# Substitutions in a minibinder against a bacterial DUF4325 domain-containing protein

Target sequence: MRLNSMTVKISIASDFSRHPAGRVIADGPFSGESFRKKFLEPPIKNDKHITIDLDGTRGYGSSFLEEAFGGLIREGFLPERVKELITFKASDQSLIQEILEYIDDAGK

Starting binder, 93 residues: MKTPAEYYRELLEKAERYQRVLNNPDRDPAELAEAAADLQGIMSAAELLASADDPDLTDDERASIYFMLYYISLIRGDRERARRYYEEYRRYA

The two are predicted to dock like this:
Amino acid sequence: MRLNSMTVKISIASDFSRHPAGRVIADGPFSGESFRKKFLEPPIKNDKHITIDLDGTRGYGSSFLEEAFGGLIREGFLPERVKELITFKASDQSLIQEILEYIDDAGK
Amino acid sequence: MKTPAEYYRELLEKAERYQRVLNNPDRDPAELAEAAADLQGIMSAAELLASADDPDLTDDERASIYFMLYYISLIRGDRERARRYYEEYRRYA
């Protein structure tokens, strides 16, 4: 597997929205479910590595993050595999820890 | 007064609290009423800020506030306000 040719780079602020908000698609176009279905599930189903840049948004709600990342586990992906495929980039390291907790908690 | 960034954060936090309480089937009606009132209060203040003719308020700050008002209108089921706020968001985005 060629890591660079198999790595999908995603900036939430640039590629999705500077205003991520809400949990499900009914909550609006920039919800956690919308991000998960459009940007996360396709590459993960194909075993591609993903780098996610979390900087540049106006902020994140817990519902957005939990649905985007914890929702992967509810869709049937294993927590250990998700954490292997996704690399997070953020100026705020506590944000990364929050996301990892959502992934782990959804597996319980 | 609060900055646009502080309004954005408070709008998001209160909207998420409102949704959590609303979606809890065992919710205390008093807790739902409190969450709804807190959300309405910050929405009204944020709308006054975003609609003000203030030369120091940037287009990006206005757009961010209007986006939150749009999002909150959606989760409250207020389609008319959601449409109006989305139009304002697009004007400044």

The site comprises target residues S17 to G22, A26 to F30 and R58 to S63, mostly in loops, and the binder faces it mainly with helices 1 and 3. All structures and effects here are computer predictions, unconfirmed by experiment.

Each mutant is compared with the parent sequence, the best design so far. Residues belong to the binder unless marked as the target's.

## A5T, S64T and R83A

Do these substitutions hurt binding? No, they are predicted to help greatly, and this mutant becomes the parent sequence.

In helix 1, T5 gains a contact with target R58. In helix 3, T64 keeps serine's hydrogen bond to target H19 and, with its added methyl, packs against that ring while leaving target R58. Position 83 makes no lasting contact either way. Y8 now hydrogen-bonds to the backbone of target H19 and P20, and R9 to that of target R58. The helices may sit more snugly, but no single substitution can be credited.

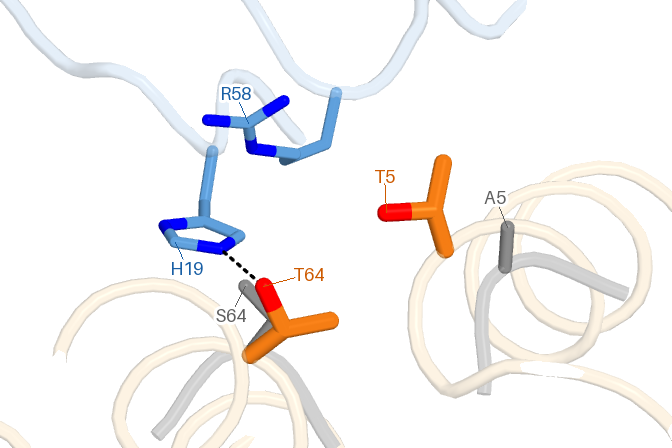
S64T and A5T beside target H19 and R58, with old side chains gray, new ones orange and target residues blue. Each close-up shows one of several predicted models, with close polar atoms joined by dashes; only those that persist from model to model count as bonds in the text.

## Y8R, A63D and Y86D

Would this mutant bind better or worse than the parent sequence? Much worse, with no reliable binding mode predicted.

Y8 lies against target H19 and R58, where an arginine could be repelled by like charge. A63 only grazes target H19, as Y86 in helix 4 does target F30, and aspartates may be costly to shield from water there.

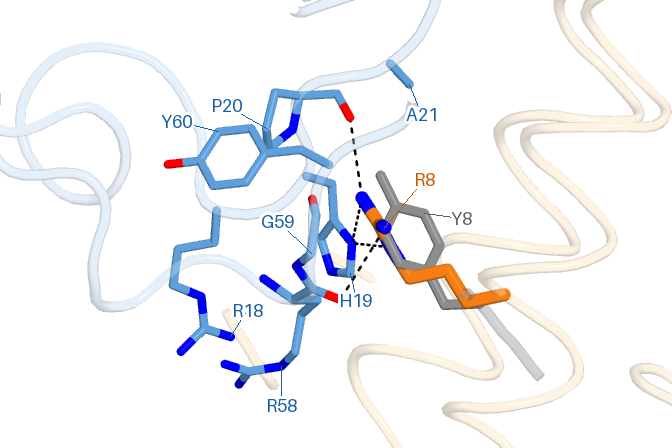
Y8R among target R18 to A21 and R58 to Y60.

## Y8Q, F67Y and Y86N

Would you expect these substitutions to help the binder engage the target? No, they should hinder it severely, and the model cannot place the binder with confidence.

F67, in helix 3, nestles against target H19, A21 and F30, a patch that may have little room for a hydroxyl. Glutamine and asparagine also replace two broad rings with polar amides, so lost packing is another candidate.

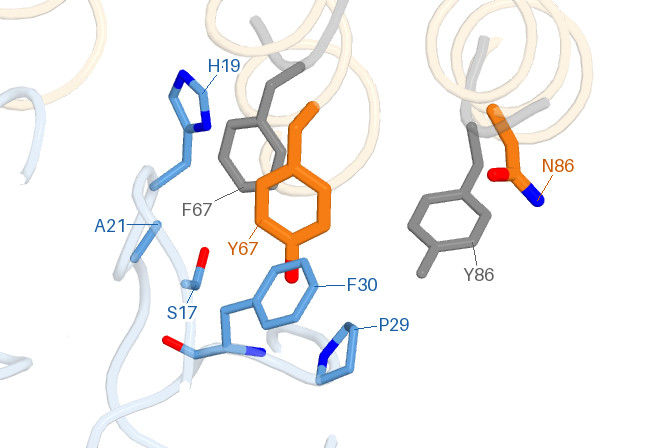
F67Y and Y86N near target H19, A21 and F30, overlaid on the parent's pose.

## L12M and Y86L

Does this pair improve recognition of the target? No, predicted recognition worsens sharply.

L12, in helix 1, covers target A21, Y60 and G61, whereas M12 holds only G61 of these. L86 loses the light touch on target F30, Y8 lets go of target H19, and R9 loses its hydrogen bond. T64 and Y71 gain contacts, evidently too little to compensate. Leucine's branched tip may fit this shallow surface better than a flexible methionine.

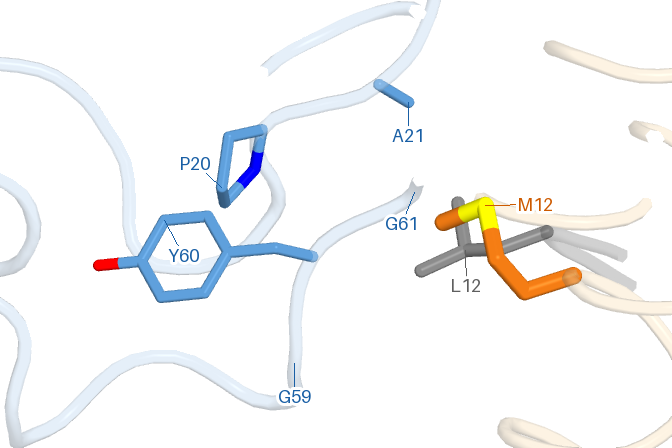
L12M facing target A21, Y60 and G61.

## L12W, F67W and L74K

How would you describe the impact of these substitutions on binding? Strongly negative, most likely, as no dependable complex is predicted.

L12 and F67 both press on target A21, so two tryptophans could crowd the same small area. L74, which skims target D27 and G28 from helix 3, takes on a charge whose effect cannot be separated from theirs.

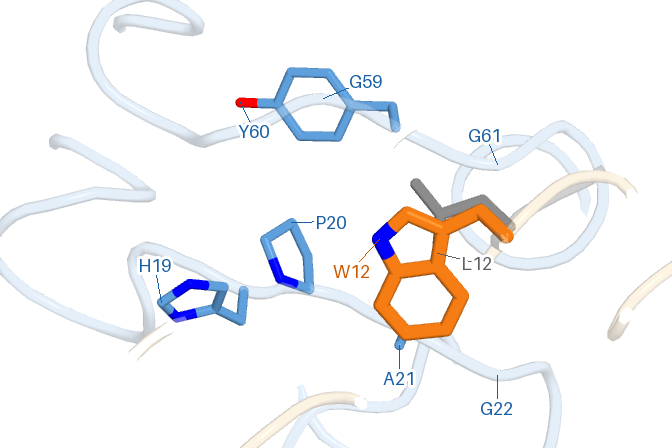
L12W near target A21, Y60 and G61, overlaid on the parent's pose.

## A63R and Y86F

Is this mutant an improvement over the parent sequence? No, it is a large predicted step backward, with the binder's placement uncertain.

Both positions are marginal, A63 beside target H19 and Y86 beside target F30, so the contacts explain little. Since F86 keeps its ring, one suspicion is that a long arginine cannot fit where alanine sits.

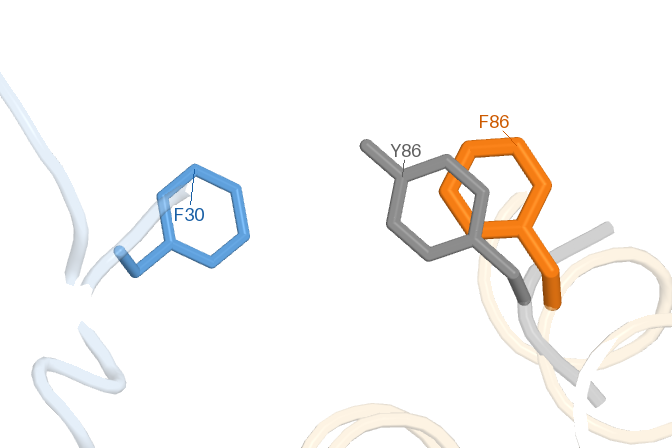
Y86F beside target F30, overlaid on the parent's pose.

## T64N and Y70F

Does this pair hurt binding? Yes, badly, according to the prediction.

N64 still hydrogen-bonds to target H19 but packs on target R58 instead, much as the original serine does. F70 rests more firmly on target P29 than the tyrosine, and Y71 and I75 gain packing. However, Y8 and R9 lose their bonds to the target backbone. This suggests that threonine helps seat the binder, although F70 may contribute to the shift.

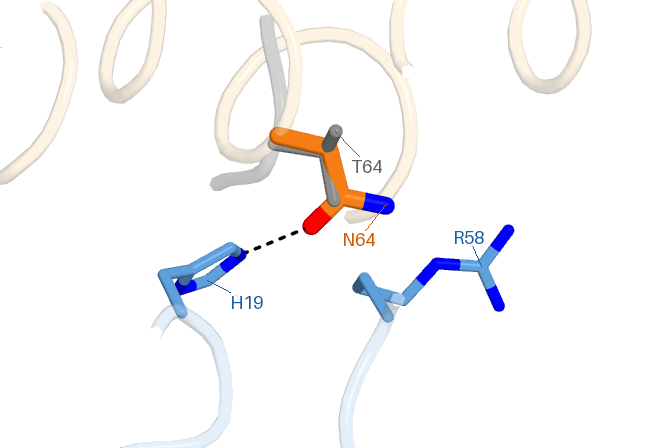
T64N next to target H19 and R58.

## Y8E, L12V and Y86H

Would this mutant bind better or worse? Far worse in the prediction, which settles on no convincing arrangement.

Glutamate might pair with target R58, but it lacks Y8's flat face for covering target H19. Valine is shorter than L12, may not reach target Y60 and G61, and is less at home in a helix. H86 also puts a more polar ring near target F30.

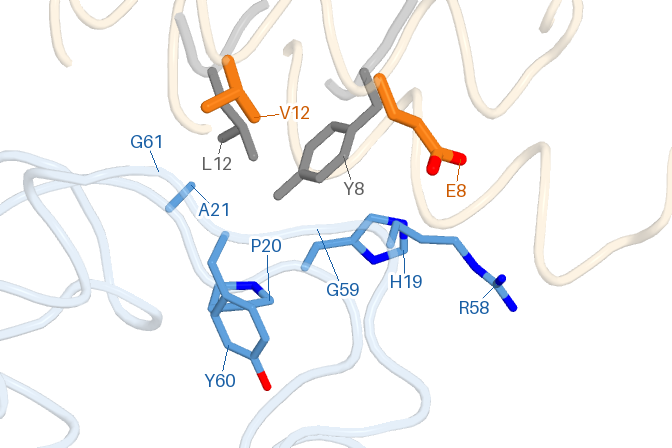
Y8E and L12V near target H19, A21, R58 and G61, overlaid on the parent's pose.

## D60E, T64I and L74K

Should these substitutions help the binder engage the target? No, they are expected to hinder it greatly, leaving its position unresolved.

D60, in helix 3, forms salt bridges with target R18 and R58. Glutamate keeps the charge, but its extra carbon may misplace it. Isoleucine cannot make T64's hydrogen bond to target H19. Either could be responsible, as could K74 near target D27.

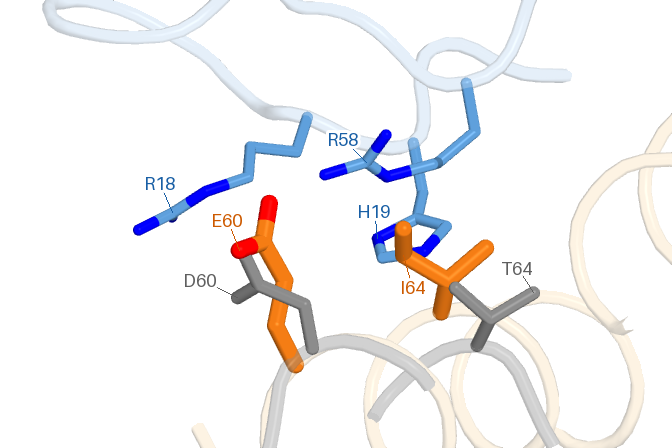
T64I and D60E near target R18, H19 and R58, overlaid on the parent's pose.

## Y71F and L74K

Does this pair confer better recognition? No, modelled recognition falls steeply.

In helix 3, F71 packs against target A21, G22 and D27 but lacks the hydroxyl that bonds Y71 to the backbone of target G22. K74 merely brushes target A26 to G28, forming no salt bridge. L12 and F67 both lose target A21, and Y8 loses its bond to target H19, although T64 gains target R58. The hydroxyl may help hold the binder in register, but lysine could share the blame.

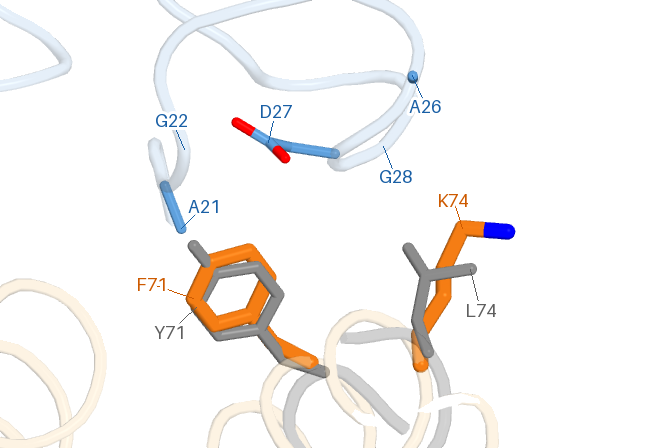
Y71F and L74K beside target A21, G22 and D27.

## Y8M and Q19L

What is the impact of this pair on binding? Probably very negative, since the model offers no trustworthy complex.

Methionine is hydrophobic but has no ring to lay against target H19 and R58. Q19, in helix 1, hydrogen-bonds to target D27, and leucine would leave that carboxylate facing a nonpolar group.

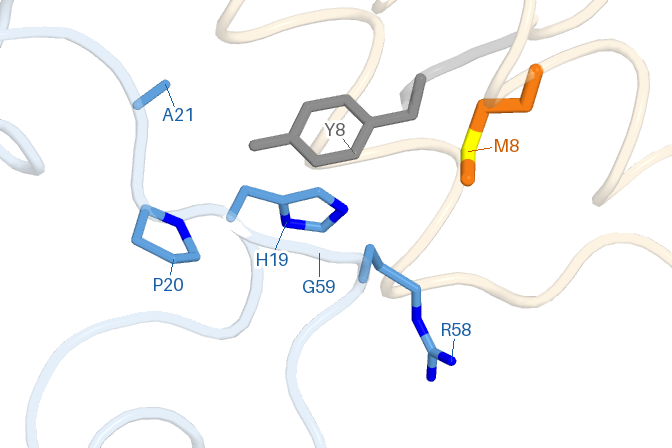
Y8M near target H19, P20 and R58, overlaid on the parent's pose.

## E16R and D60N

Is this mutant an improvement? No, it is a major predicted setback, without a credible docking position.

Two acids disappear. E16, in helix 1, hydrogen-bonds to target S62 at the start of a target helix, where exposed backbone NH groups generally favor negative charge over arginine. N60 resembles aspartate in shape but cannot form salt bridges with target R18 and R58.

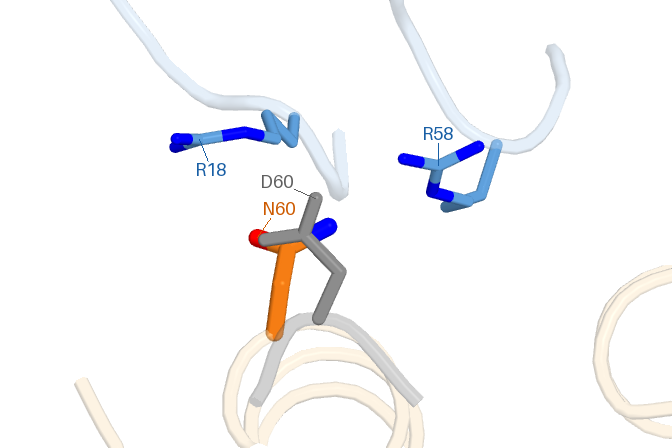
D60N facing target R18 and R58, overlaid on the parent's pose.

## E16L and T64S

Do these substitutions hurt binding? Yes, heavily in the model, which finds no firm placement.

Leucine cannot make E16's hydrogen bond to target S62, and serine gives up the methyl that T64 can set against target H19. The starting design has a defined pose with S64, which casts more suspicion on L16.

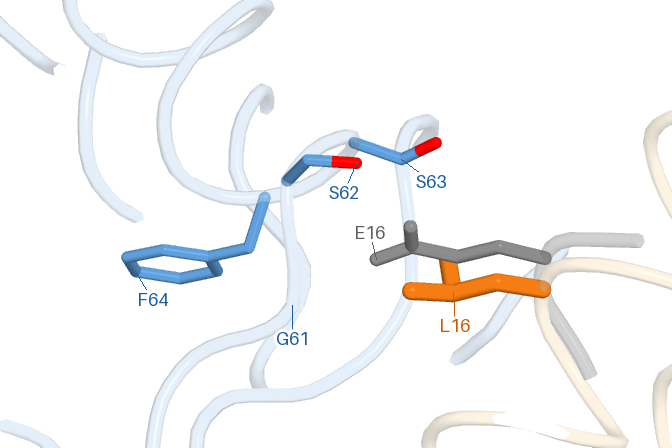
E16L near target G61 to F64, overlaid on the parent's pose.

## Q19R, F67G and Y71W

Would this mutant bind better or worse than the parent sequence? Far worse by prediction, with no well-defined complex.

Glycine removes F67's packing on target H19, A21 and F30 and may loosen helix 3. Tryptophan is bulkier than Y71 and lacks its hydroxyl for target G22. Any attraction between R19 and target D27 is apparently insufficient.

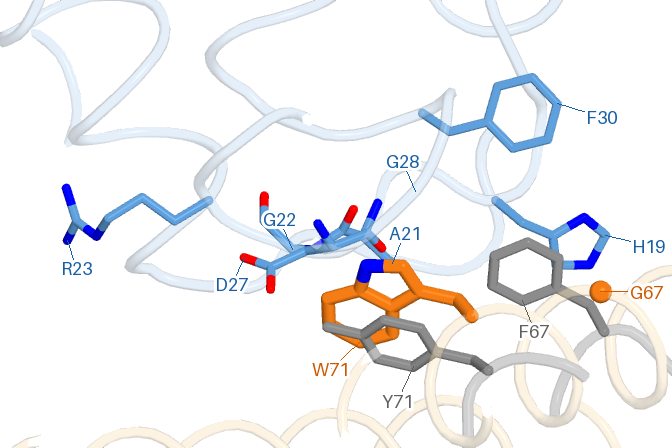
Y71W and F67G near target H19, A21, G22 and F30, overlaid on the parent's pose.

## Y8W and L12I

Would you expect this pair to aid engagement? No, it should hinder it considerably.

W8 keeps the packing on target H19 and R58 and adds target A21, but makes neither of tyrosine's backbone hydrogen bonds. I12 loses target Y60 and only grazes target A21 and G61. R9's hydrogen bond and T64's packing also vanish. The larger ring may prop the helix away, or isoleucine may branch too early to fill leucine's place.

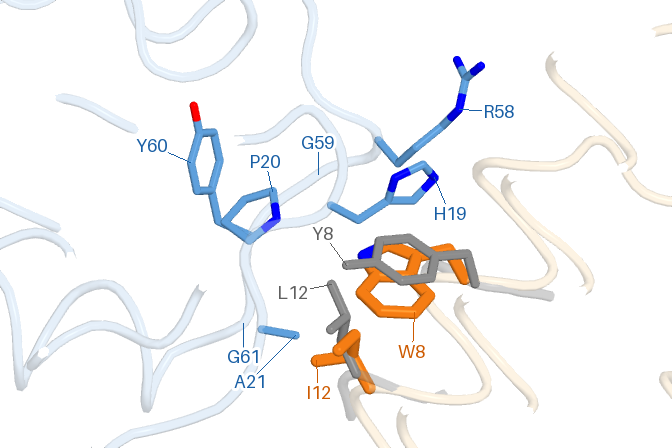
Y8W and L12I against target H19, A21, R58 and G61.

## Y8F and E16D

Does this pair improve recognition? Yes, predicted recognition improves greatly, and this mutant becomes the parent sequence.

F8 loses tyrosine's hydrogen bonds yet still packs on target H19 and R58, so the hydroxyl is dispensable here. Where E16 bonds only to target S62, D16 bonds to the backbone of target S62 and S63 and also bonds to and packs against the latter's side chain. Y71 gains packing on target G22, and L74 on target D27. The shorter acid plausibly caps the target helix and lets the surfaces close, though neither substitution is tested alone.

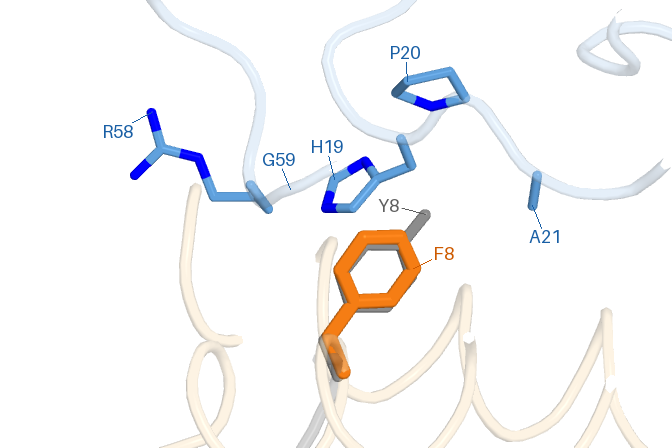
Y8F beside target H19, P20 and R58.

## Q19N and L74Q

How would you describe this pair's impact on binding? Strongly negative, the prediction suggests.

Asparagine, one carbon shorter, loses Q19's hydrogen bond to target D27. Q74 only skims target A26 to G28, where leucine packs against target D27. Both holds on that aspartate weaken together, which probably explains the decline.

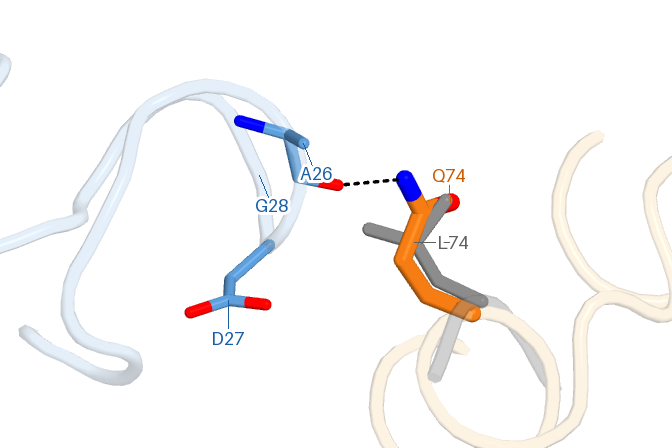
L74Q beside target A26, D27 and G28.

## What this target wants from a binder

The best design carries A5T, Y8F, E16D, S64T and R83A. Its interface is modelled with confidence, and it is predicted to bind far better than the starting design.

Final sequence: MKTPTEYFRELLEKADRYQRVLNNPDRDPAELAEAAADLQGIMSAAELLASADDPDLTDDERATIYFMLYYISLIRGDRERAARYYEEYRRYA

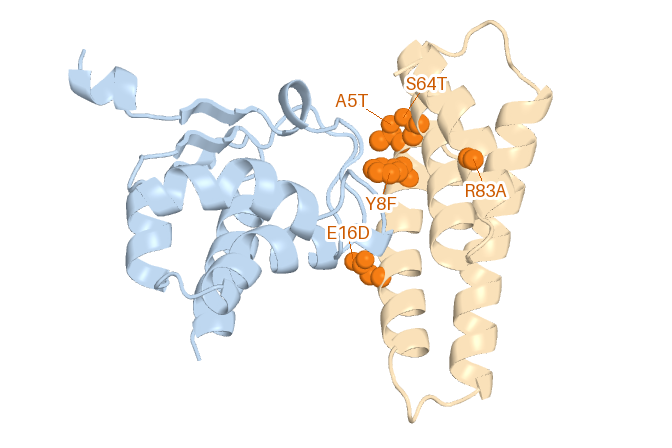
The final complex, with the target pale blue, the binder pale orange and side chains that differ from the start as orange spheres.

The predictions favor a close-fitting hydrophobic center: F8 on target H19 and R58, L12 on target A21, Y60 and G61, and F67 on target H19, A21 and F30. T64 and Y89 each pack against and hydrogen-bond to target H19, while L74 and Y86 rest on target D27 and F30, respectively.

Around this center, they favor polar groups with the proper reach: a short acid at 16 for target S62 and S63, aspartate at 60 for target R18 and R58, and glutamine at 19 for target D27. R9 and Y71 bond to the backbone of target R58 and G22, respectively.

The predictions argue against removing the ring at 8, tryptophan at the central positions, losing the acids, charge at 63, polar residues at 74, and even conservative replacements for L12. Every mutant changes several residues, so these preferences remain inferences from combinations.